Side-chain substitutions in a nanobody against a Bacteroidota HTH domain-containing protein

A surface that mixes leucines and phenylalanines with lysines poses a chemical problem: a binder has to cover the oily groups while leaving the charged ones access to water or a polar partner. The site studied here, on an HTH domain-containing protein from Bacteroidota, was a largely helical surface of this kind, and the binder was a nanobody (VHH).

The target sequence, possibly one domain of the protein: MMENQDNNPNKRHRQGNNKSTQLKTIFIYLQNHIATATMVFEATGISQKCITRYKRDLEKLGLLAEVKRQRCKITNHWAWYITTNPKHFPKSNQLKLF

The starting nanobody: EVQLVESGGGLVQAGGSLRLFCAASGFTISDYVMAWLRQAPGKRREWVATITSDGITFYADSVKDRFTISRDNAKNTVSLQMNSLKPEDTAIYFCARGPYTSDGRIPDDKPYWGQGTQVTVSS

Modelled complex:
């Protein structure tokens, strides 16, 4: 007989591990790709709501930049293509890092 | 008022290890993203590693799996463990307070990063 009040053990660890893992997954994918948020969703399975939040977080950290605005290959709507690879950052963002 | 003081640099042979330390004063690092940058002679300043206020870490591809950034909020310090050092790691290493991106340049003469500590890796 035992009872964990409020308890799903997975619940207690889920957001910390999930956020860290998802942030790193998005970061690593975009090291090798210039992609829209929809393309990142298709590649990683991370929801677009989460990608929008993580994009903002990585931008504030200086680890992500918007590169170009083009039609998304998946949706055919205009969208920003983004990257975390500093070699592809716009000049203004590169000066902040390099 | 705000100061970042790097230490732990030196001369080491290729394949060796060093641990760098950054002591912060005039502010509390717990509220900030912290980073390590480096600048080799004749080269632009390069991002090395970042640690968020809640402990999430990011690394430049050139140092991934060899370097580890960590923070000690109680001591107001940041460290960088550097393993499997290569001659191309030779640089002055700077501790930096984030955010260092969206509001323009990090000025070379501003104390948002310290004076740096020299790391020299001989072959």
């Amino acid at each position: 007989m035992m009872e964990n009040q409020d308890n799903n053990p997975n619940k207690r660890h889920r957001q910390g591990n999930n956020k860290s893992t998802q942030l790193k997954t998005i970061f690593i994918y975009l090291q090798n790709h210039i992609a829209t948020a929809t393309m990142v969703f298709e590649a990683t399975g991370i929801s677009q709501k989460c990608i929008t939040r993580y994009k903002r977080d990585l931008e504030k950290l200086g680890l992500l930049a918007e590169v170009k605005r083009q039609r998304c290959k998946i949706t055919n709507h205009w969208a920003w293509y983004i990257t975390t690879n500093p070699k592809h950052f716009p000049k203004s963002n590169q000066l902040k890092l390099f | 008022e705000v100061q970042l003081v790097e230490s732990g640099g030196g001369l080491v042979q290729a394949g060796g290890s060093l641990r760098l330390f950054c002591a912060a004063s005039g502010f509390t690092i717990s509220d900030y993203v912290m980073a390590w940058l480096r600048q080799a002679p004749g080269k632009r300043r390069e991002w090395v590693a970042t640690i968020t206020s809640d402990g999430i870490t990011f690394y430049a591809d050139s140092v991934k799996d060899r370097f580890t950034i960590s923070r000690d909020n109680a001591k107001n310090t940041v460290s960088l463990q550097m393993n499997s050092l290569k001659p191309e790691d030779t640089a002055i290493y700077f501790c930096a307070r984030g955010p260092y991106t969206s509001d323009g340049r990090i000025p070379d003469d501003k104390p948002y990063w310290g004076q740096g500590t020299q790391v020299t890796v001989s072959s």

Nothing was measured; all structures and effects on binding came from a structure prediction model and are presumably reasonable guesses. Numbering runs sequentially along each chain, not by an antibody scheme. Each round made one substitution in the parent, the best design up to that point.

Round 1 made G104I in the nanobody's CDR3 loop, where the glycine had no lasting contact with the target. Computed binding went down, and the parent was retained. The variant could not be placed reliably on the target, leaving no contacts to explain the loss.

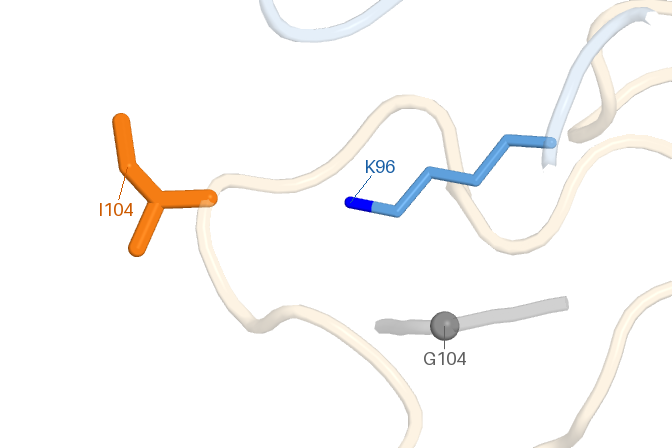
G104I laid onto the parent's pose near target K96, with the old residue gray, the new side chain orange and target residues blue. Each close-up shows one of several predicted models, with close polar atoms joined by dashes; the text goes by what most predictions agree on, which may be fewer bonds.

Round 2 made F58L in CDR2, replacing a ring that rested against target L23, F27, L58, L61 and L63. The calculation strongly disfavored it, so F58 stayed. No dependable binding arrangement emerged. Leucine is also hydrophobic, but probably lacked the breadth and flat shape to fit this patch.

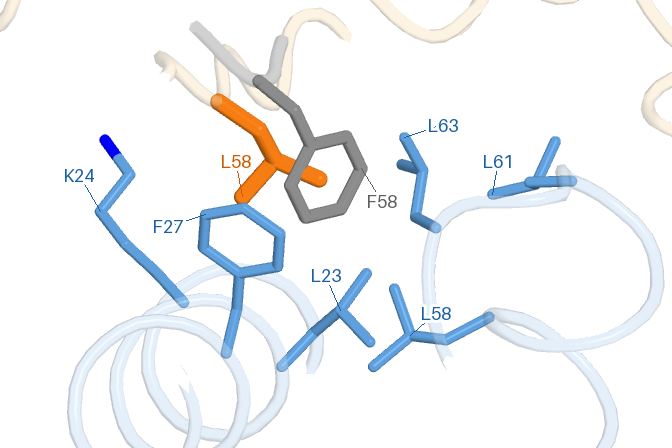
F58L among target L23, K24, F27, L58, L61 and L63.

Round 3 tried T57Q in CDR2, whose threonine hydrogen-bonded to target K24. Predicted binding was about the same, and the parent stood. Glutamine only grazed K24, suggesting that the hydrogen bond contributed little.

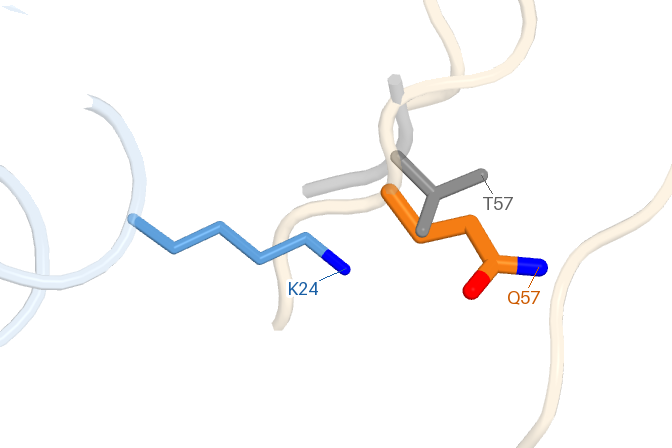
T57Q beside target K24.

Round 4 introduced T101F at a CDR3 position with no regular target partner. The modelled interaction held level, and the substitution was not kept. The phenylalanine found no partner either, so its added hydrophobic surface apparently went unused.

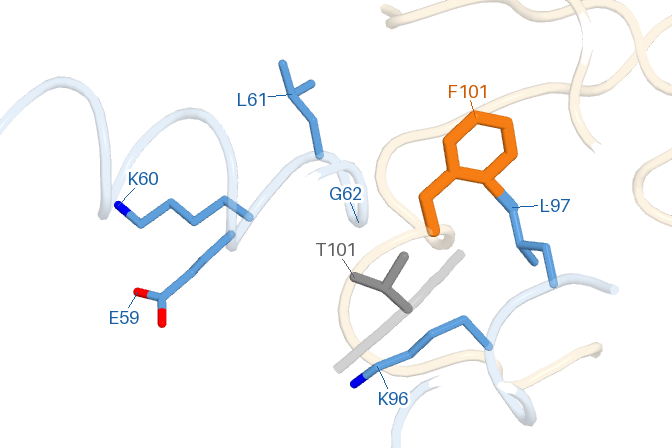
T101F with target E59, K60, L61, G62, K96 and L97.

In round 5, S102G removed a CDR3 side chain that did not consistently touch the target. Computed binding hardly moved, and S102 remained. The nanobody shifted its position on the target, but the glycine made no stable contact.

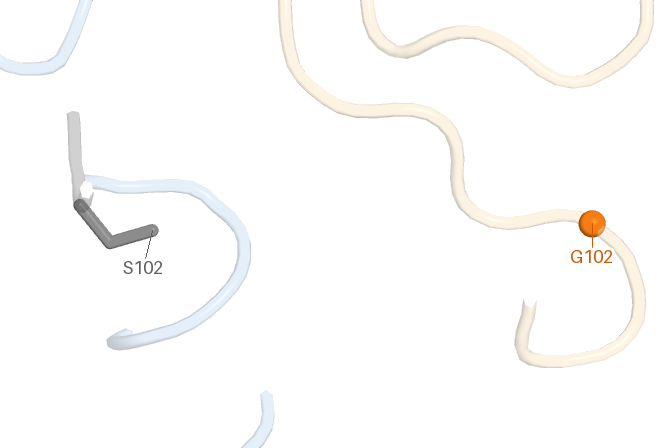
S102G with the parent laid onto the new pose and no target residue near enough to draw.

Round 6 made G98N, at a CDR3 glycine that lacked any persistent target contact. The variant was predicted to bind more tightly and became the parent. The asparagine formed a hydrogen bond to the backbone of target L61. Its short amide side chain probably supplied a polar anchor that glycine could not.

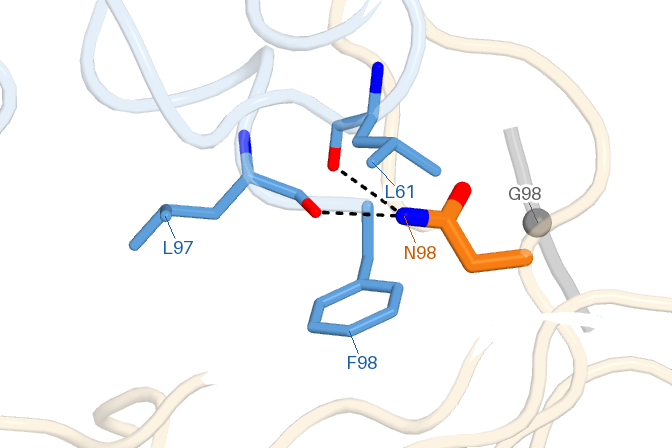
G98N with target L61, L97 and F98.

Round 7 tested T101D, replacing the CDR3 threonine that still had no firm target contact. The modelled interaction got weaker, and the change was dropped. The aspartate did not engage the target, while framework W47 of the nanobody lost its packing against target F98. The effect may have been indirect, though the contacts did not show how.

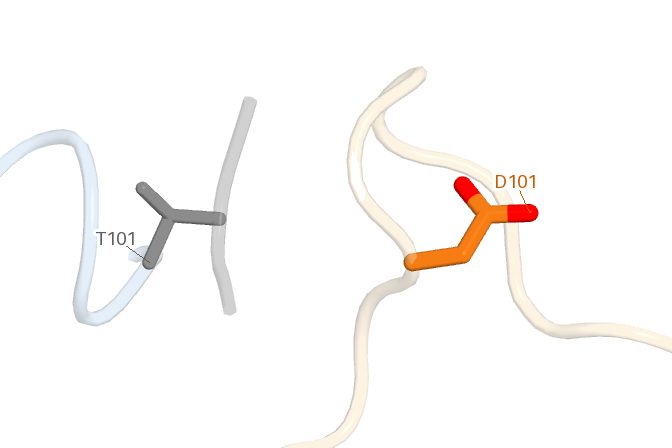
T101D with the parent overlaid on the new pose and no target residue within drawing range.

Round 8 exchanged the threonine hydrogen-bonded to target K24 for a bulky aromatic, T57W. By the model, this variant was less likely to bind, and it was set aside. Tryptophan lay against K24, and nanobody D54 gained a salt bridge to target K19. Since glutamine had given up the hydrogen bond at no evident cost, the bulk of the ring seemed the likelier problem.

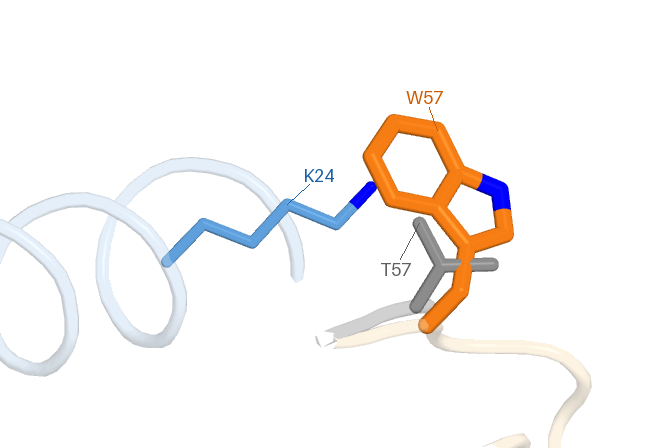
T57W next to target K24.

Round 9 made I56D in CDR2, where the isoleucine sat against target S20 and L23. Computed binding fell sharply, and the parent was kept. The model found no convincing placement. Aspartate presumably removed nonpolar contact with L23 and brought a charge that was costly to bury.

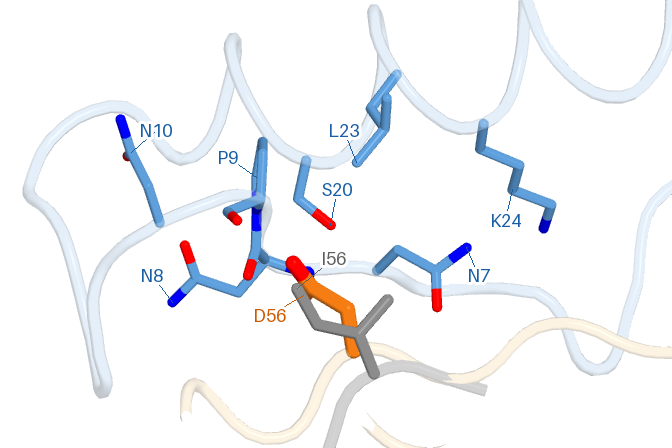
I56D with target S20, L23, K24 and the stretch from N7 to N10.

Round 10 tried I56H against the same target pair, S20 and L23. The variant was predicted to bind much more weakly and was discarded. Its position on the target was uncertain. Histidine is mostly neutral, so charge alone seemed unlikely to explain this position's sensitivity; polarity and shape probably mattered too.

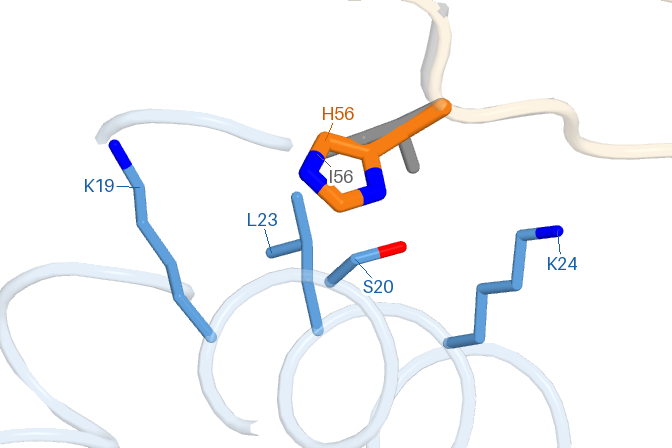
I56H laid onto the parent's pose, with target K19, S20, L23 and K24.

In round 11, I56Y put a larger ring in place of the isoleucine touching target S20 and L23. The modelled interaction became far weaker, leaving I56 in place. Again there was no trustworthy complex to inspect. Together, the replacements suggested a need for a compact, branched, nonpolar side chain.

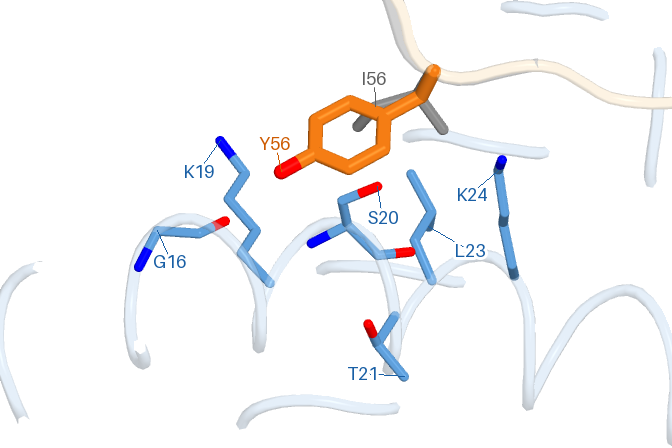
I56Y superimposed on the parent's pose, with target G16, K19, S20, T21, L23 and K24.

Round 12 made G104D, at the CDR3 glycine with no sustained target contact. The calculation was essentially indifferent, and the glycine stayed. Aspartate also remained unengaged. A side chain left in water might suit a charge better than the earlier isoleucine, although that had been tested in a different parent.

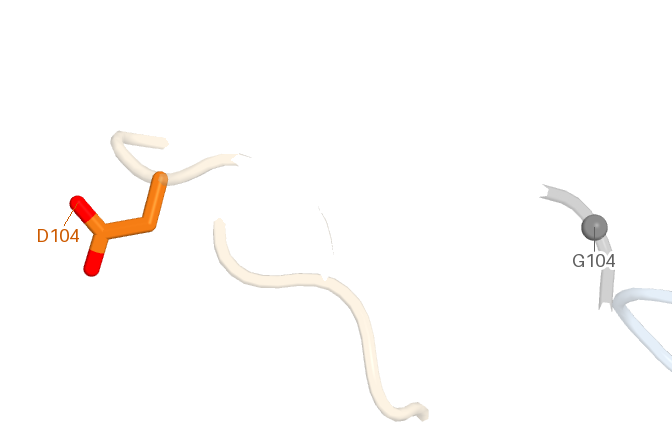
G104D with the parent laid onto the new pose and no target residue close enough to show.

Round 13 added a hydroxyl, through F58Y, to the ring nestled among target L23, F27, L58, L61 and L63. Predicted binding dropped steeply, so the phenylalanine was retained. The model did not settle on a binding arrangement. The hydroxyl probably lacked room or a hydrogen-bond partner in this oily patch, which, taken with F58L, implied a close fit to phenylalanine.

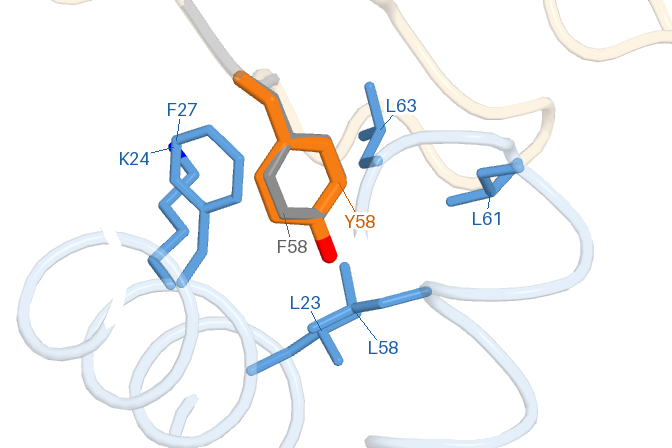
F58Y on the parent's pose, among target L23, K24, F27, L58, L61 and L63.

Round 14 made A96M at the base of CDR3, where alanine had no consistent target contact. The calculation disfavored it, and it was not carried forward. Methionine just brushed target L97, perhaps too little to repay accommodating a long, flexible side chain.

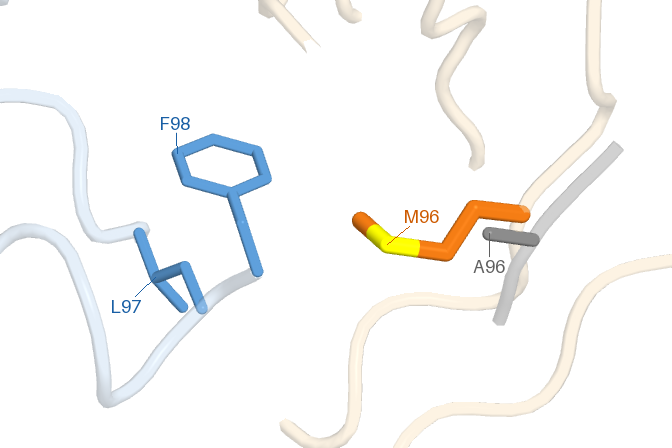
A96M near target L97 and F98.

Round 15 tested N98Y, replacing the asparagine hydrogen-bonded to the backbone of target L61. The model rated this variant far less likely to bind, and N98 stayed. No reliable complex was obtained. Losing the bond was probably only part of the cost, since the design with glycine had docked without it; the large ring may also have crowded the interface.

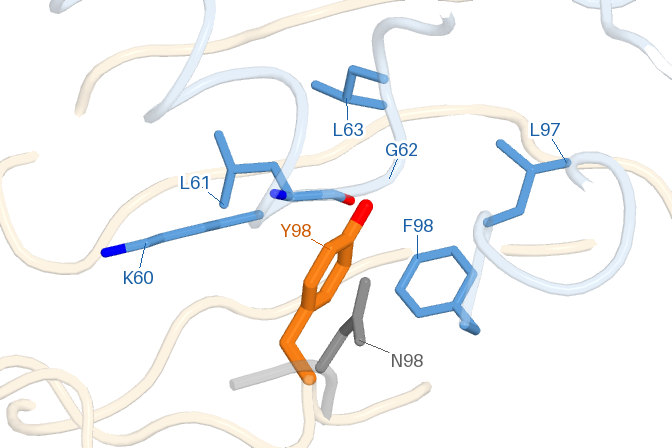
N98Y laid onto the parent's pose, with target K60 to L63, L97 and F98.

Round 16 made V33A in CDR1, trimming a valine that pressed against target L61. Computed binding went up by a large margin, and this variant became the parent. Alanine touched L61 only lightly, but nanobody D54 gained a salt bridge to target K19, and nanobody F58 gained packing against target K24. The smaller residue may have let CDR2 seat more closely. The salt bridge alone was no guarantee, having also appeared with T57W.

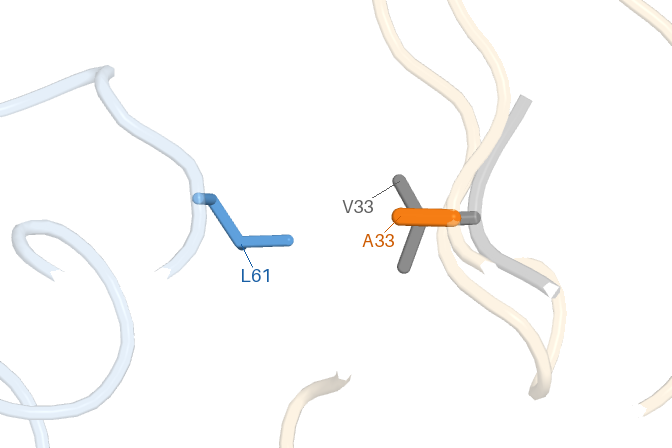
V33A beside target L61.

Round 17 tried G104R, at a glycine that now made glancing contact with target K60. Predicted binding stayed roughly level, and the parent was unchanged. Arginine formed no lasting target contact and, like aspartate, probably pointed into water.

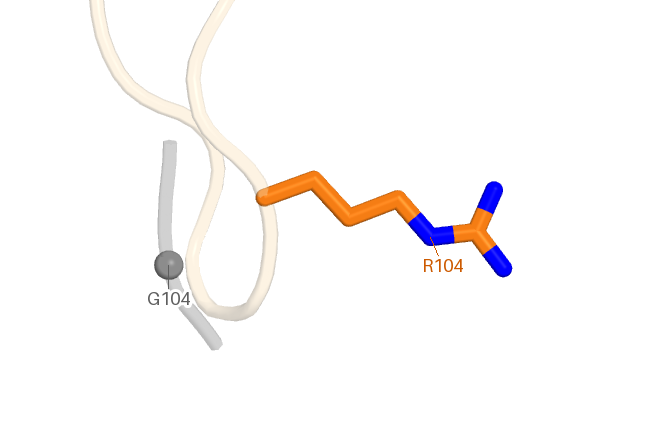
G104R with the parent overlaid on the new pose and no target residue near enough to draw.

The best design carried G98N and V33A. It was predicted to bind much more tightly than the starting nanobody, with moderate confidence in the modelled interface.

Its sequence: EVQLVESGGGLVQAGGSLRLFCAASGFTISDYAMAWLRQAPGKRREWVATITSDGITFYADSVKDRFTISRDNAKNTVSLQMNSLKPEDTAIYFCARNPYTSDGRIPDDKPYWGQGTQVTVSS

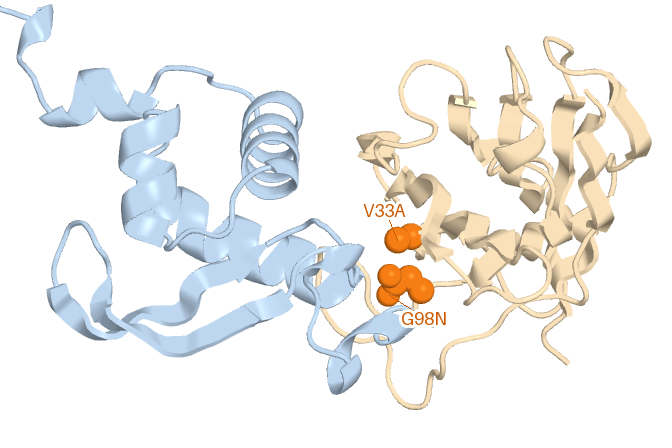
The whole final complex, with the target pale blue, the nanobody pale orange and the side chains from V33A and G98N as orange spheres.

For this target, the predictions favored a closely fitted nonpolar center in CDR2: phenylalanine at binder position 58 against target L23, F27, L58 and L63, and isoleucine at 56 against target K19, S20, L23 and K24. They also favored a small side chain at binder position 33 beside target L61, and asparagine at 98 to reach that leucine's backbone. Binder D54 and T57 gave polar partners to target K19 and K24, though glutamine served about as well at 57. In the final model, binder W47 covered target F27 and L63, while binder A35, L37, A96, P111 and W113 surrounded target F98; of these positions, only 96 was varied.

The predictions argued against a smaller or hydroxylated side chain at binder position 58, charged or aromatic replacements at 56, and bulky ones at 57, 96 and 98. Binder positions 101, 102 and 104 offered no computed gain with the residues tried, and aspartate at 101 and isoleucine at 104 were disfavored.